# A nanobody at a strand edge of a plant hydroxyacylglutathione hydrolase

An exposed β-strand poses a double problem of recognition. Its backbone offers hydrogen bonds only to a partner in proper register, while its side chains demand a match in shape and charge. At this site on a flowering-plant hydroxyacylglutathione hydrolase, such a strand lies beside a helix bearing both greasy and charged groups.

Target sequence: MKIYHIPCLEDNYAYLIVDESTMEAAAVDPVEPKKIIESAKEIGAELKLVLTTHHHWDHAGGNEEIKKLVPGIKVFGGTIDNVKGCTNEVENGDKFTLGADINILSLHTPWYVIALL

Starting nanobody (VHH): QVQLVESGGGVVQPGRSLRLSCAASGSISSIGSMGWYRQAPGKQRELVASIWFKFDHKNYADSVKGRFTISRDNSKNTMYLQMNSLKPEDTAVYYCYADKNKFIVINDDGDPDYWGQGTQVTVSS

Predicted starting complex, target first:
């Protein structure tokens, strides 16, 4: 597993999580979708998931654009957060996978947190 | 294939400034990031500052934030470390490094591809 920090405007935290065995990737809070997509392509990774860790529209605003640019991408967000562009709602304790080997645990806190197992 | 040559080290009093330079030569188009490590006697080598070219992104150790500034002059293939408000605890050998990685990997513990020979910085009364 590799975790890439993709610097964005205004010190935003955008990341790519890559499963090295499959080269499948998740984008975390992709506030600049084109930059995230271009970075994934240059790394040789296929974007499959979006993980939304914040419920503010500023962080979720890229979700609609990334869905248009990457047809079939799944956008994960917390049920109670009303995440824009969400295709897959999650609750505290929900588990799912990225690629073959990355297990993702959804945690609901005052700040939404995703733990990798 | 890449050679790094540091300069600008020396002996200075506390509160003074120094500027370190790192000149890169050879296959420099392959370099994605550069930075500085330092090692004090009896201590582990620590990362001081990094610059990532693709994103123009800079990172600093907490102990030097606000005092040190990393920069690059692309026309001269030279990286600089401006060290202001120097303290005795900044005394170390400073090593320039370069790495082929163009992306910031936060869970990577790999060593840089290229190292300079080091330059001594001594801060004493």
């Amino acid at each position: 597993m590799k975790i890439y920090h993709i610097p964005c405007l205004e010190d935003n935290y955008a990341y790519l999580i890559v499963d090295e065995s499959t080269m499948e990737a998740a984008a975390v809070d992709p506030v600049e979708p084109k930059k995230i997509i271009e970075s994934a392509k240059e790394i040789g990774a296929e974007l499959k998931l979006v993980l939304t860790t914040h419920h503010h529209w500023d962080h979720a605003g890229g979700n609609e654009e990334i869905k248009k640019l990457v047809p079939g991408i799944k956008v994960f967000g917390g049920t109670i957060d009303n995440v824009k562009g969400c295709t897959n709602e999650v609750e505290n304790g929900d588990k799912f996978t990225l690629g073959a080997d990355i297990n993702i645990l959804s945690l609901h806190t005052p700040w939404y947190v995703i733990a990798l197992l | 294939q890449v050679q790094l040559v540091e300069s600008g080290g020396g002996v200075v009093q506390p509160g003074r400034s120094l500027r370190l330079s790192c000149a890169a030569s050879g296959s420099i188009s392959s370099i994605g990031s550069m930075g500085w490590y330092r090692q004090a006697p009896g201590k582990q080598r620590e990362l001081v500052a990094s610059i990532w070219f693709k994103f123009d992104h800079k990172n600093y150790a907490d102990s030097v934030k606000g005092r040190f500034t990393i920069s690059r002059d692309n026309s001269k293939n030279t990286m600089y470390l401006q060290m202001n408000s120097l303290k005795p605890e900044d005394t170390a050998v400073y090593y320039c490094y370069a790495d082929k990685n163009k992306f910031i990997v936060i869970n990577d513990d790999g060593d840089p591809d290229y190292w300079g020979q080091g330059t001594q910085v001594t801060v004493s009364s």

All structures and binding effects here are computed rather than measured, and may be mistaken. Numbering is sequential along each chain, with no antibody scheme applied.

The binder's CDR3 loop runs along the target strand from Lys2 to Pro7 and reaches the helix at Ser39, Glu42 and Ile43. Its CDR2 loop meets the target's Ile6, Pro7, Lys35 and Glu42. A script chooses the changes, applying each set to the best design so far.

## p.His57Asp and p.Asp108Glu

The binder's His57 rests against target Pro7, while its Asp108 has no lasting contact. Grafting aspartate and glutamate onto these positions is predicted to loosen the starting design's grip greatly. The variant has no reliable placement on the target, so contacts cannot explain the loss.

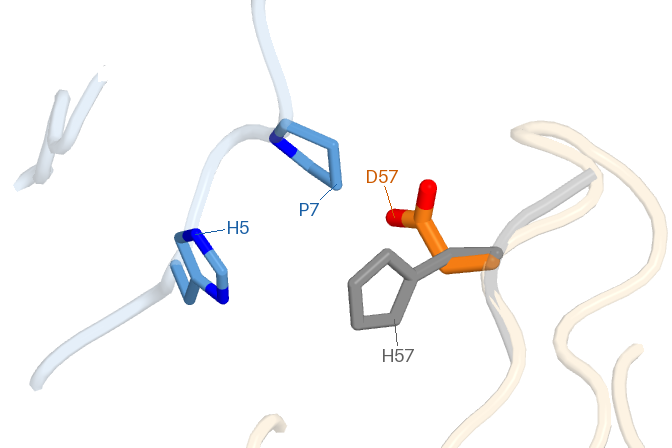
p.His57Asp overlaid on the earlier pose near target His5 and Pro7, with the old side chain gray, the new one orange and target residues blue. Each close-up shows one of several predicted models, with close polar atoms joined by dashes; the discussion ignores those that don't recur across predictions.

## p.Lys54Asn, p.Phe103Ser and p.Asn107Asp

The binder's Lys54 forms a salt bridge with target Glu42, and its Phe103 lies against target Tyr4, Ser39, Glu42 and Ile43. Its Asn107 touches target Lys2 and Ile3 and hydrogen-bonds to the backbone of Met1 and Ile3.

This variant should bind far less tightly than the starting design, and its position is uncertain. It gives up a positive charge, an aromatic ring and an amide donor together, and any of these could matter.

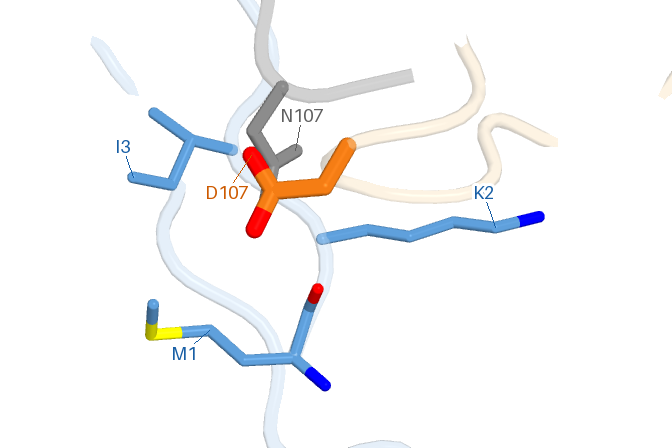
p.Asn107Asp overlaid on the earlier pose, with target Met1, Lys2 and Ile3.

## p.Phe55Tyr and p.His57Asp

The binder's Phe55 covers target Ile6, Pro7 and Lys35, and its His57 shares the proline. Following both changes, the nanobody is expected to bind more weakly than the starting design. No dependable pose emerges. Tyrosine's hydroxyl may suit this largely nonpolar patch poorly, but its effect cannot be separated from the aspartate's.

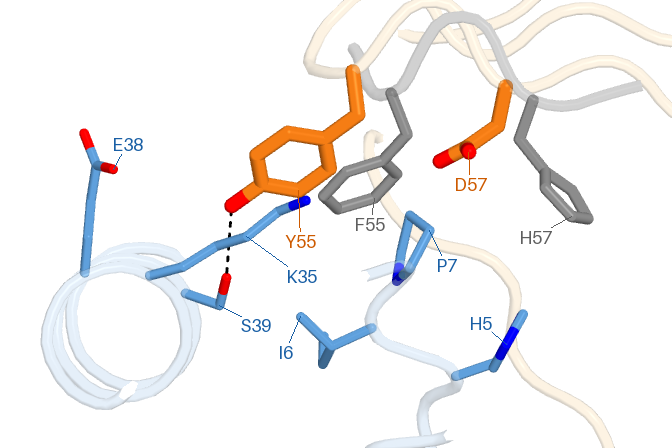
p.Phe55Tyr and p.His57Asp, with target His5, Ile6, Pro7 and Lys35.

## p.His57Asp, p.Ile104Met and p.Asp108Glu

The binder's Ile104 pairs backbone to backbone with target His5 and touches His5 and Pro7. Its replacement joins the changes at His57, beside target Pro7, and at the unengaged Asp108. The prediction: a better binder, which becomes the best design so far with all three changes.

Binder Asp57 hydrogen-bonds to target His5 and still touches Pro7. Met104 keeps the backbone pairing but leaves the proline, and the binder's Ile106 gains contact with target His5. Glu108 reaches target Lys2, though it also nears the like-charged Glu20.

Only Met104 distinguishes this variant from the first, so it makes the difference in this background. Its flexible, unbranched chain may let the neighboring residues settle around the target histidine.

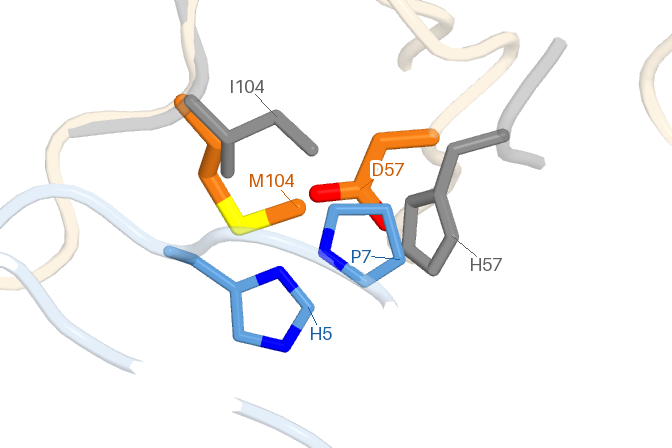
p.Ile104Met and p.His57Asp, with target His5 and Pro7.

## p.Phe55Leu, p.Phe103Ser and p.Ile106Leu

The binder's Phe55 covers the target's Pro7 patch, and its Phe103 spans strand and helix, now including target Ile6. Its Ile106 pairs with the backbone of target Ile3 and touches Ile3, His5 and Tyr15.

All told, the variant is predicted to bind much more weakly than the best design so far, with no settled pose. Losing both rings probably strips away much of the buried surface.

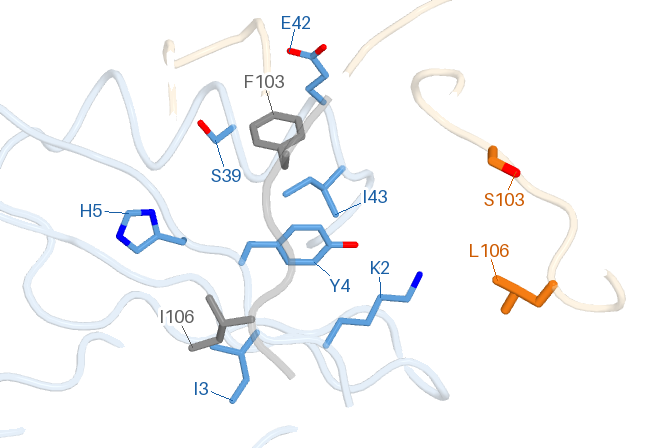
p.Ile106Leu and p.Phe103Ser overlaid on the earlier pose, with target Ile3, Tyr4, His5 and Ile43.

## p.Phe55Val, p.Lys102Arg and p.Ile106Leu

In the best design so far, binder Lys102 forms a salt bridge with target Glu42. Phe55 and Ile106 lie at target Pro7 and Ile3 respectively. Grafting on the three changes sharply loosens the modelled grip.

The pose shifts. Binder Arg102 keeps the salt bridge and Leu106 keeps its predecessor's contacts, but Val55 retains only target Pro7, losing Ile6 and Lys35. Valine's short reach is the likeliest cause, though it is not tested alone.

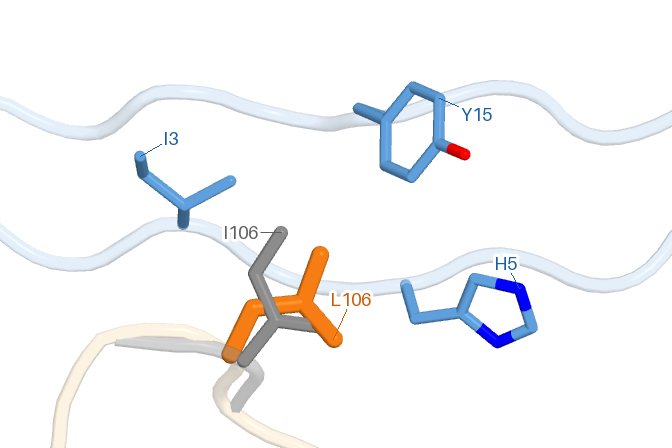
p.Ile106Leu, with target Ile3, His5 and Tyr15.

## p.Phe55Tyr and p.Ile106Ser

The binder's Phe55 meets target Ile6, Pro7 and Lys35, and its Ile106 meets target Ile3, His5 and Tyr15. This variant should bind far less tightly than the best design so far. Its placement is unresolved. Both changes put a hydroxyl where hydrocarbon sat, plausibly raising the cost of shedding water.

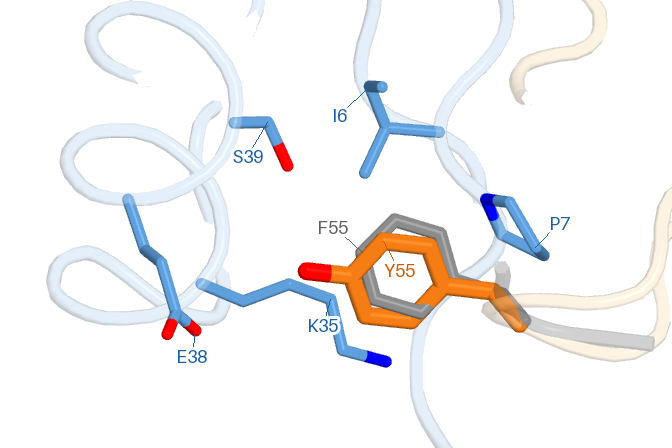
p.Phe55Tyr overlaid on the earlier pose, with target Ile6, Pro7 and Lys35.

## p.Asp57Leu, p.Lys102His and p.Glu108Asp

The binder's Asp57 hydrogen-bonds to target His5, its Lys102 pairs with target Glu42, and its Glu108 touches target Lys2. Following these changes, the nanobody is expected to bind more weakly than the best design so far.

Binder Leu57 touches target Pro7 but has no side-chain group for hydrogen bonding. His102, shorter and mostly neutral, loses the salt bridge, and Asp108 only grazes target Lys2. The binder's Ile106 also leaves target His5. These losses probably add up.

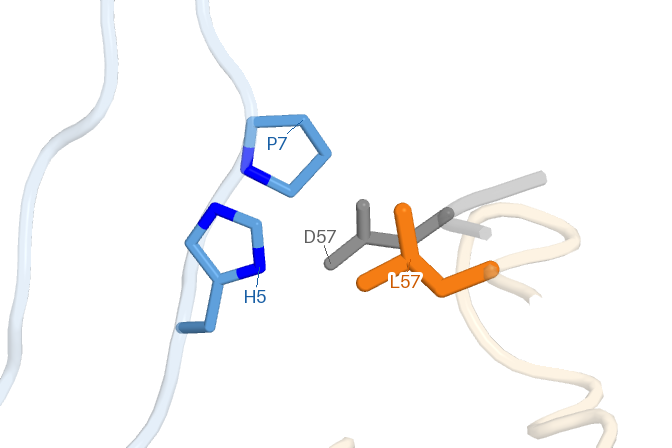
p.Asp57Leu, with target His5 and Pro7.

## p.Phe55Asn and p.Glu108Asp

The binder's Phe55 sits over target Ile6, Pro7 and Lys35, while its Glu108 lies against target Lys2 and near Glu20. The computed verdict: a much worse binder than the best design so far, without a trustworthy pose. A small polar amide is probably a poor substitute for the ring, and the shortened acid may contribute.

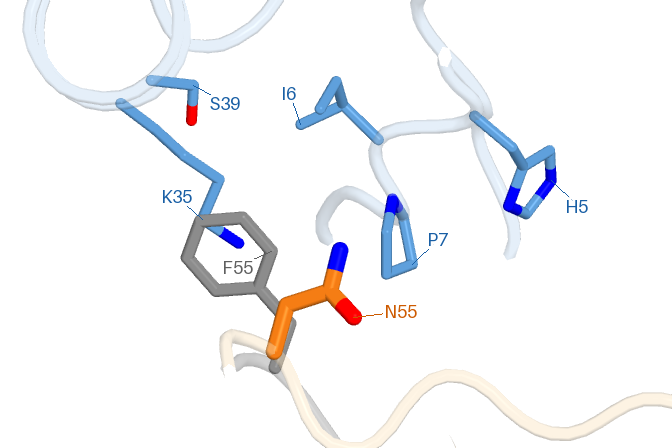
p.Phe55Asn overlaid on the earlier pose, with target Ile6, Pro7 and Lys35.

## p.Asp57Met and p.Glu108Tyr

These binder acids flank the paired strand, Asp57 at target His5 and Pro7, and Glu108 at target Lys2. All told, the variant is predicted to bind far more weakly than the best design so far. It cannot be placed reliably. Any relief of repulsion from target Glu20 may be outweighed by tyrosine's bulk or by losing the aspartate's hydrogen bond.

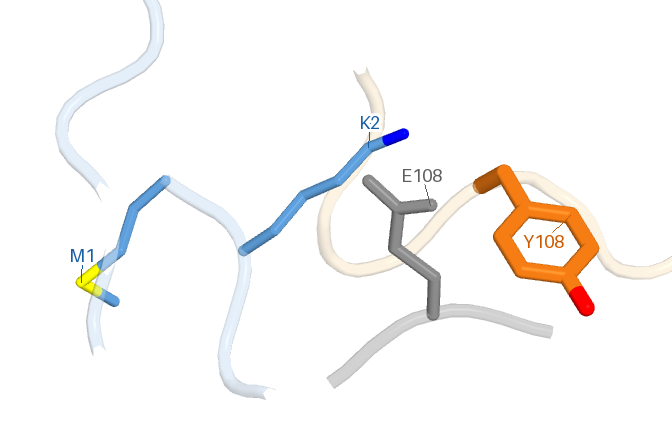
p.Glu108Tyr overlaid on the earlier pose, with target Met1 and Lys2.

## p.Lys102His and p.Asn107Phe

The binder's Lys102 pairs with target Glu42, and its Asn107 hydrogen-bonds to the backbone of target Met1 and Ile3. Grafting both rings onto the best design so far is expected to loosen its grip severely. No clear pose results. Histidine probably forfeits the salt bridge again, and phenylalanine cannot reproduce an amide's hydrogen bonds.

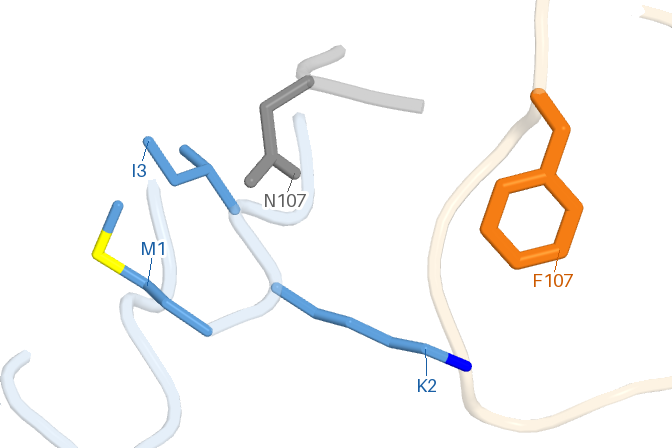
p.Asn107Phe overlaid on the earlier pose, with target Met1, Lys2 and Ile3.

## p.Ile106Leu and p.Asn107His

The binder's Ile106 and Asn107 both hydrogen-bond to the backbone of target Ile3, with Asn107 also reaching Met1. This variant should bind much less tightly than the best design so far, and its pose is undetermined. Leu106 preserves its contacts in an earlier variant, which casts some suspicion on histidine's geometry, although every variant containing that leucine also fares poorly.

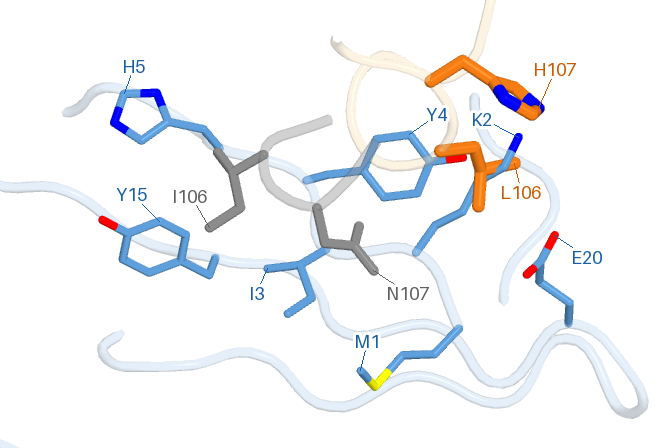
p.Ile106Leu and p.Asn107His overlaid on the earlier pose, with target Met1, Ile3, His5 and Tyr15.

## p.Asp57Asn, p.Lys102Arg and p.Phe103Lys

The binder's Asp57 engages target His5, its Lys102 engages target Glu42, and its Phe103 lies between target Tyr4 and the helix. Following these changes, predicted binding is far weaker than for the best design so far, with no convincing pose. The first two changes are conservative, so placing a charge against target Ile6 and Ile43 is the more likely problem.

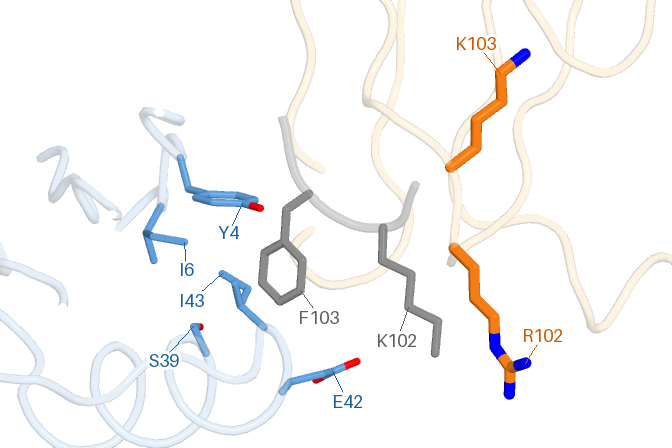
p.Phe103Lys and p.Lys102Arg overlaid on the earlier pose, with target Tyr4, Ile6, Glu42 and Ile43.

## p.Ile106Val and p.Gly110Pro

The binder's Ile106 pairs with target Ile3 and touches His5 and Tyr15, whereas its Gly110 has no lasting contact. The prediction: a better binder, and both changes pass into the new best design so far.

Binder Val106 keeps the backbone pairing and the contacts with target Ile3 and His5, but loses Tyr15. Pro110 makes no steady contact, so the contacts do not explain the gain. Valine retains the β-branching that favors strands, and proline may stiffen the loop, but neither is tested alone.

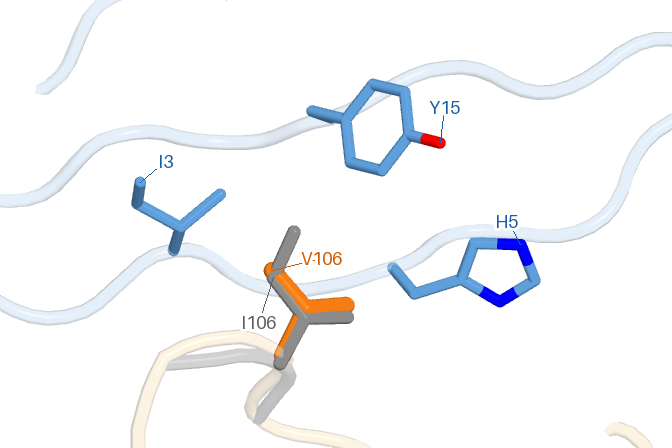
p.Ile106Val, with target Ile3, His5 and Tyr15.

## p.Met104Tyr, p.Val105Leu and p.Asn107Val

The binder's Met104 pairs with target His5, its Val105 touches target Lys2 and Tyr4, and its Asn107 bonds to the backbone of target Met1 and Ile3. All told, the variant is expected to bind much more weakly than the best design so far. Its position is unclear. Added bulk and a lost amide may together disturb the strand pairing.

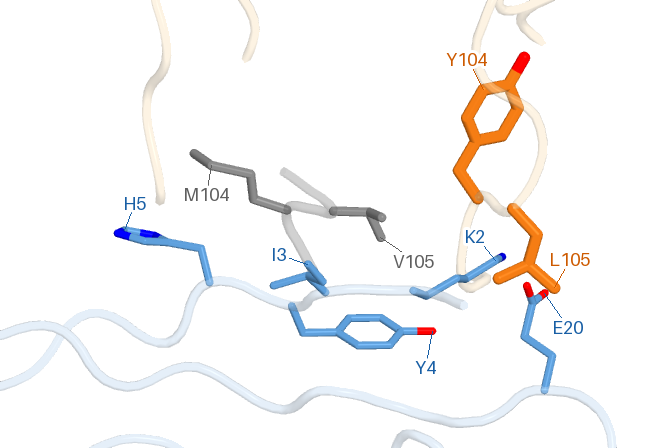
p.Val105Leu and p.Met104Tyr overlaid on the earlier pose, with target Lys2, Tyr4 and His5.

## p.Lys102Leu, p.Phe103Asn and p.Asn107Pro

The binder's Lys102 and Phe103 meet the target helix around Glu42, while its Asn107 holds the start of the target strand. Grafting these changes onto the best design so far greatly loosens the predicted grip, leaving no credible pose. Charge and ring both disappear, and proline, lacking a backbone NH, probably suits the strand's end poorly.

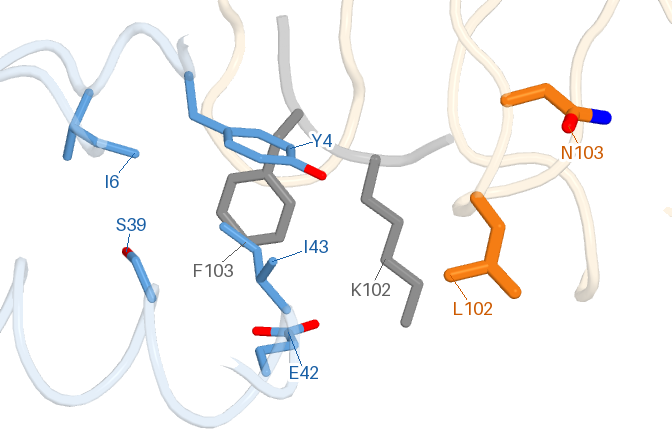
p.Phe103Asn and p.Lys102Leu overlaid on the earlier pose, with target Tyr4, Glu42 and Ile43.

## p.Phe103Val, p.Met104Asp and p.Asn107Ile

The binder's Phe103 spans target strand and helix, its Met104 lies along target His5, and its Asn107 bonds to target Met1 and Ile3. This variant should bind far less tightly than the best design so far. It lacks a reliable pose. Valine may be too small for the span, aspartate is a poor strand former, and isoleucine offers no side-chain hydrogen bond.

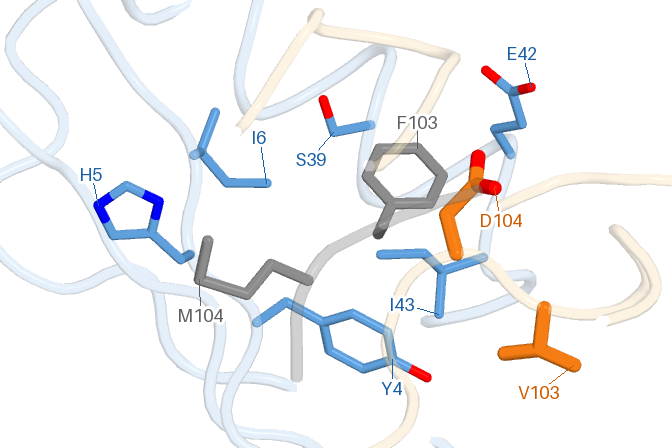
p.Phe103Val and p.Met104Asp overlaid on the earlier pose, with target Tyr4, His5 and Ile43.

## What the predictions favor

The best design overall carries p.His57Asp, p.Ile104Met, p.Ile106Val, p.Asp108Glu and p.Gly110Pro. It is predicted to bind far better than the starting nanobody, with moderate confidence in the modelled interface.

Final sequence: QVQLVESGGGVVQPGRSLRLSCAASGSISSIGSMGWYRQAPGKQRELVASIWFKFDDKNYADSVKGRFTISRDNSKNTMYLQMNSLKPEDTAVYYCYADKNKFMVVNEDPDPDYWGQGTQVTVSS

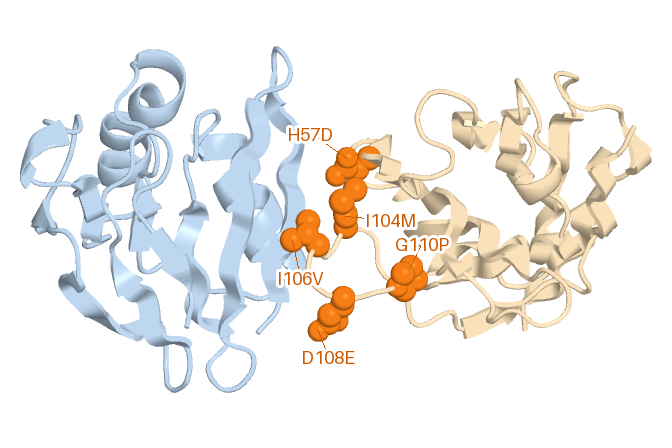
The whole final complex, with the target pale blue, the binder pale orange and side chains that differ from the start as orange spheres.

The predictions favor a CDR3 that extends the target's sheet. On the binder, flexible Met104 and β-branched Val106 pair with target His5 and Ile3, Val105 lies against target Lys2 and Tyr4, and Asn107 bonds to the target's N-terminal backbone. Pro110 may steady this loop.

Around that pairing, they favor phenylalanine at binder position 55, over target Ile6, Pro7 and Lys35, and at 103, between target Tyr4 and the helix. Binder Lys54 and Lys102 complement target Glu42. Alongside Met104, binder Asp57 supplies a hydrogen bond to target His5, and Glu108 reaches target Lys2 despite nearby Glu20.

The changes to avoid are smaller or more polar replacements for either phenylalanine, loss of the binder's amide at 107, and removal of the positive charges facing target Glu42. Because these changes always come with others, the evidence supports the overall pattern more firmly than any single assignment.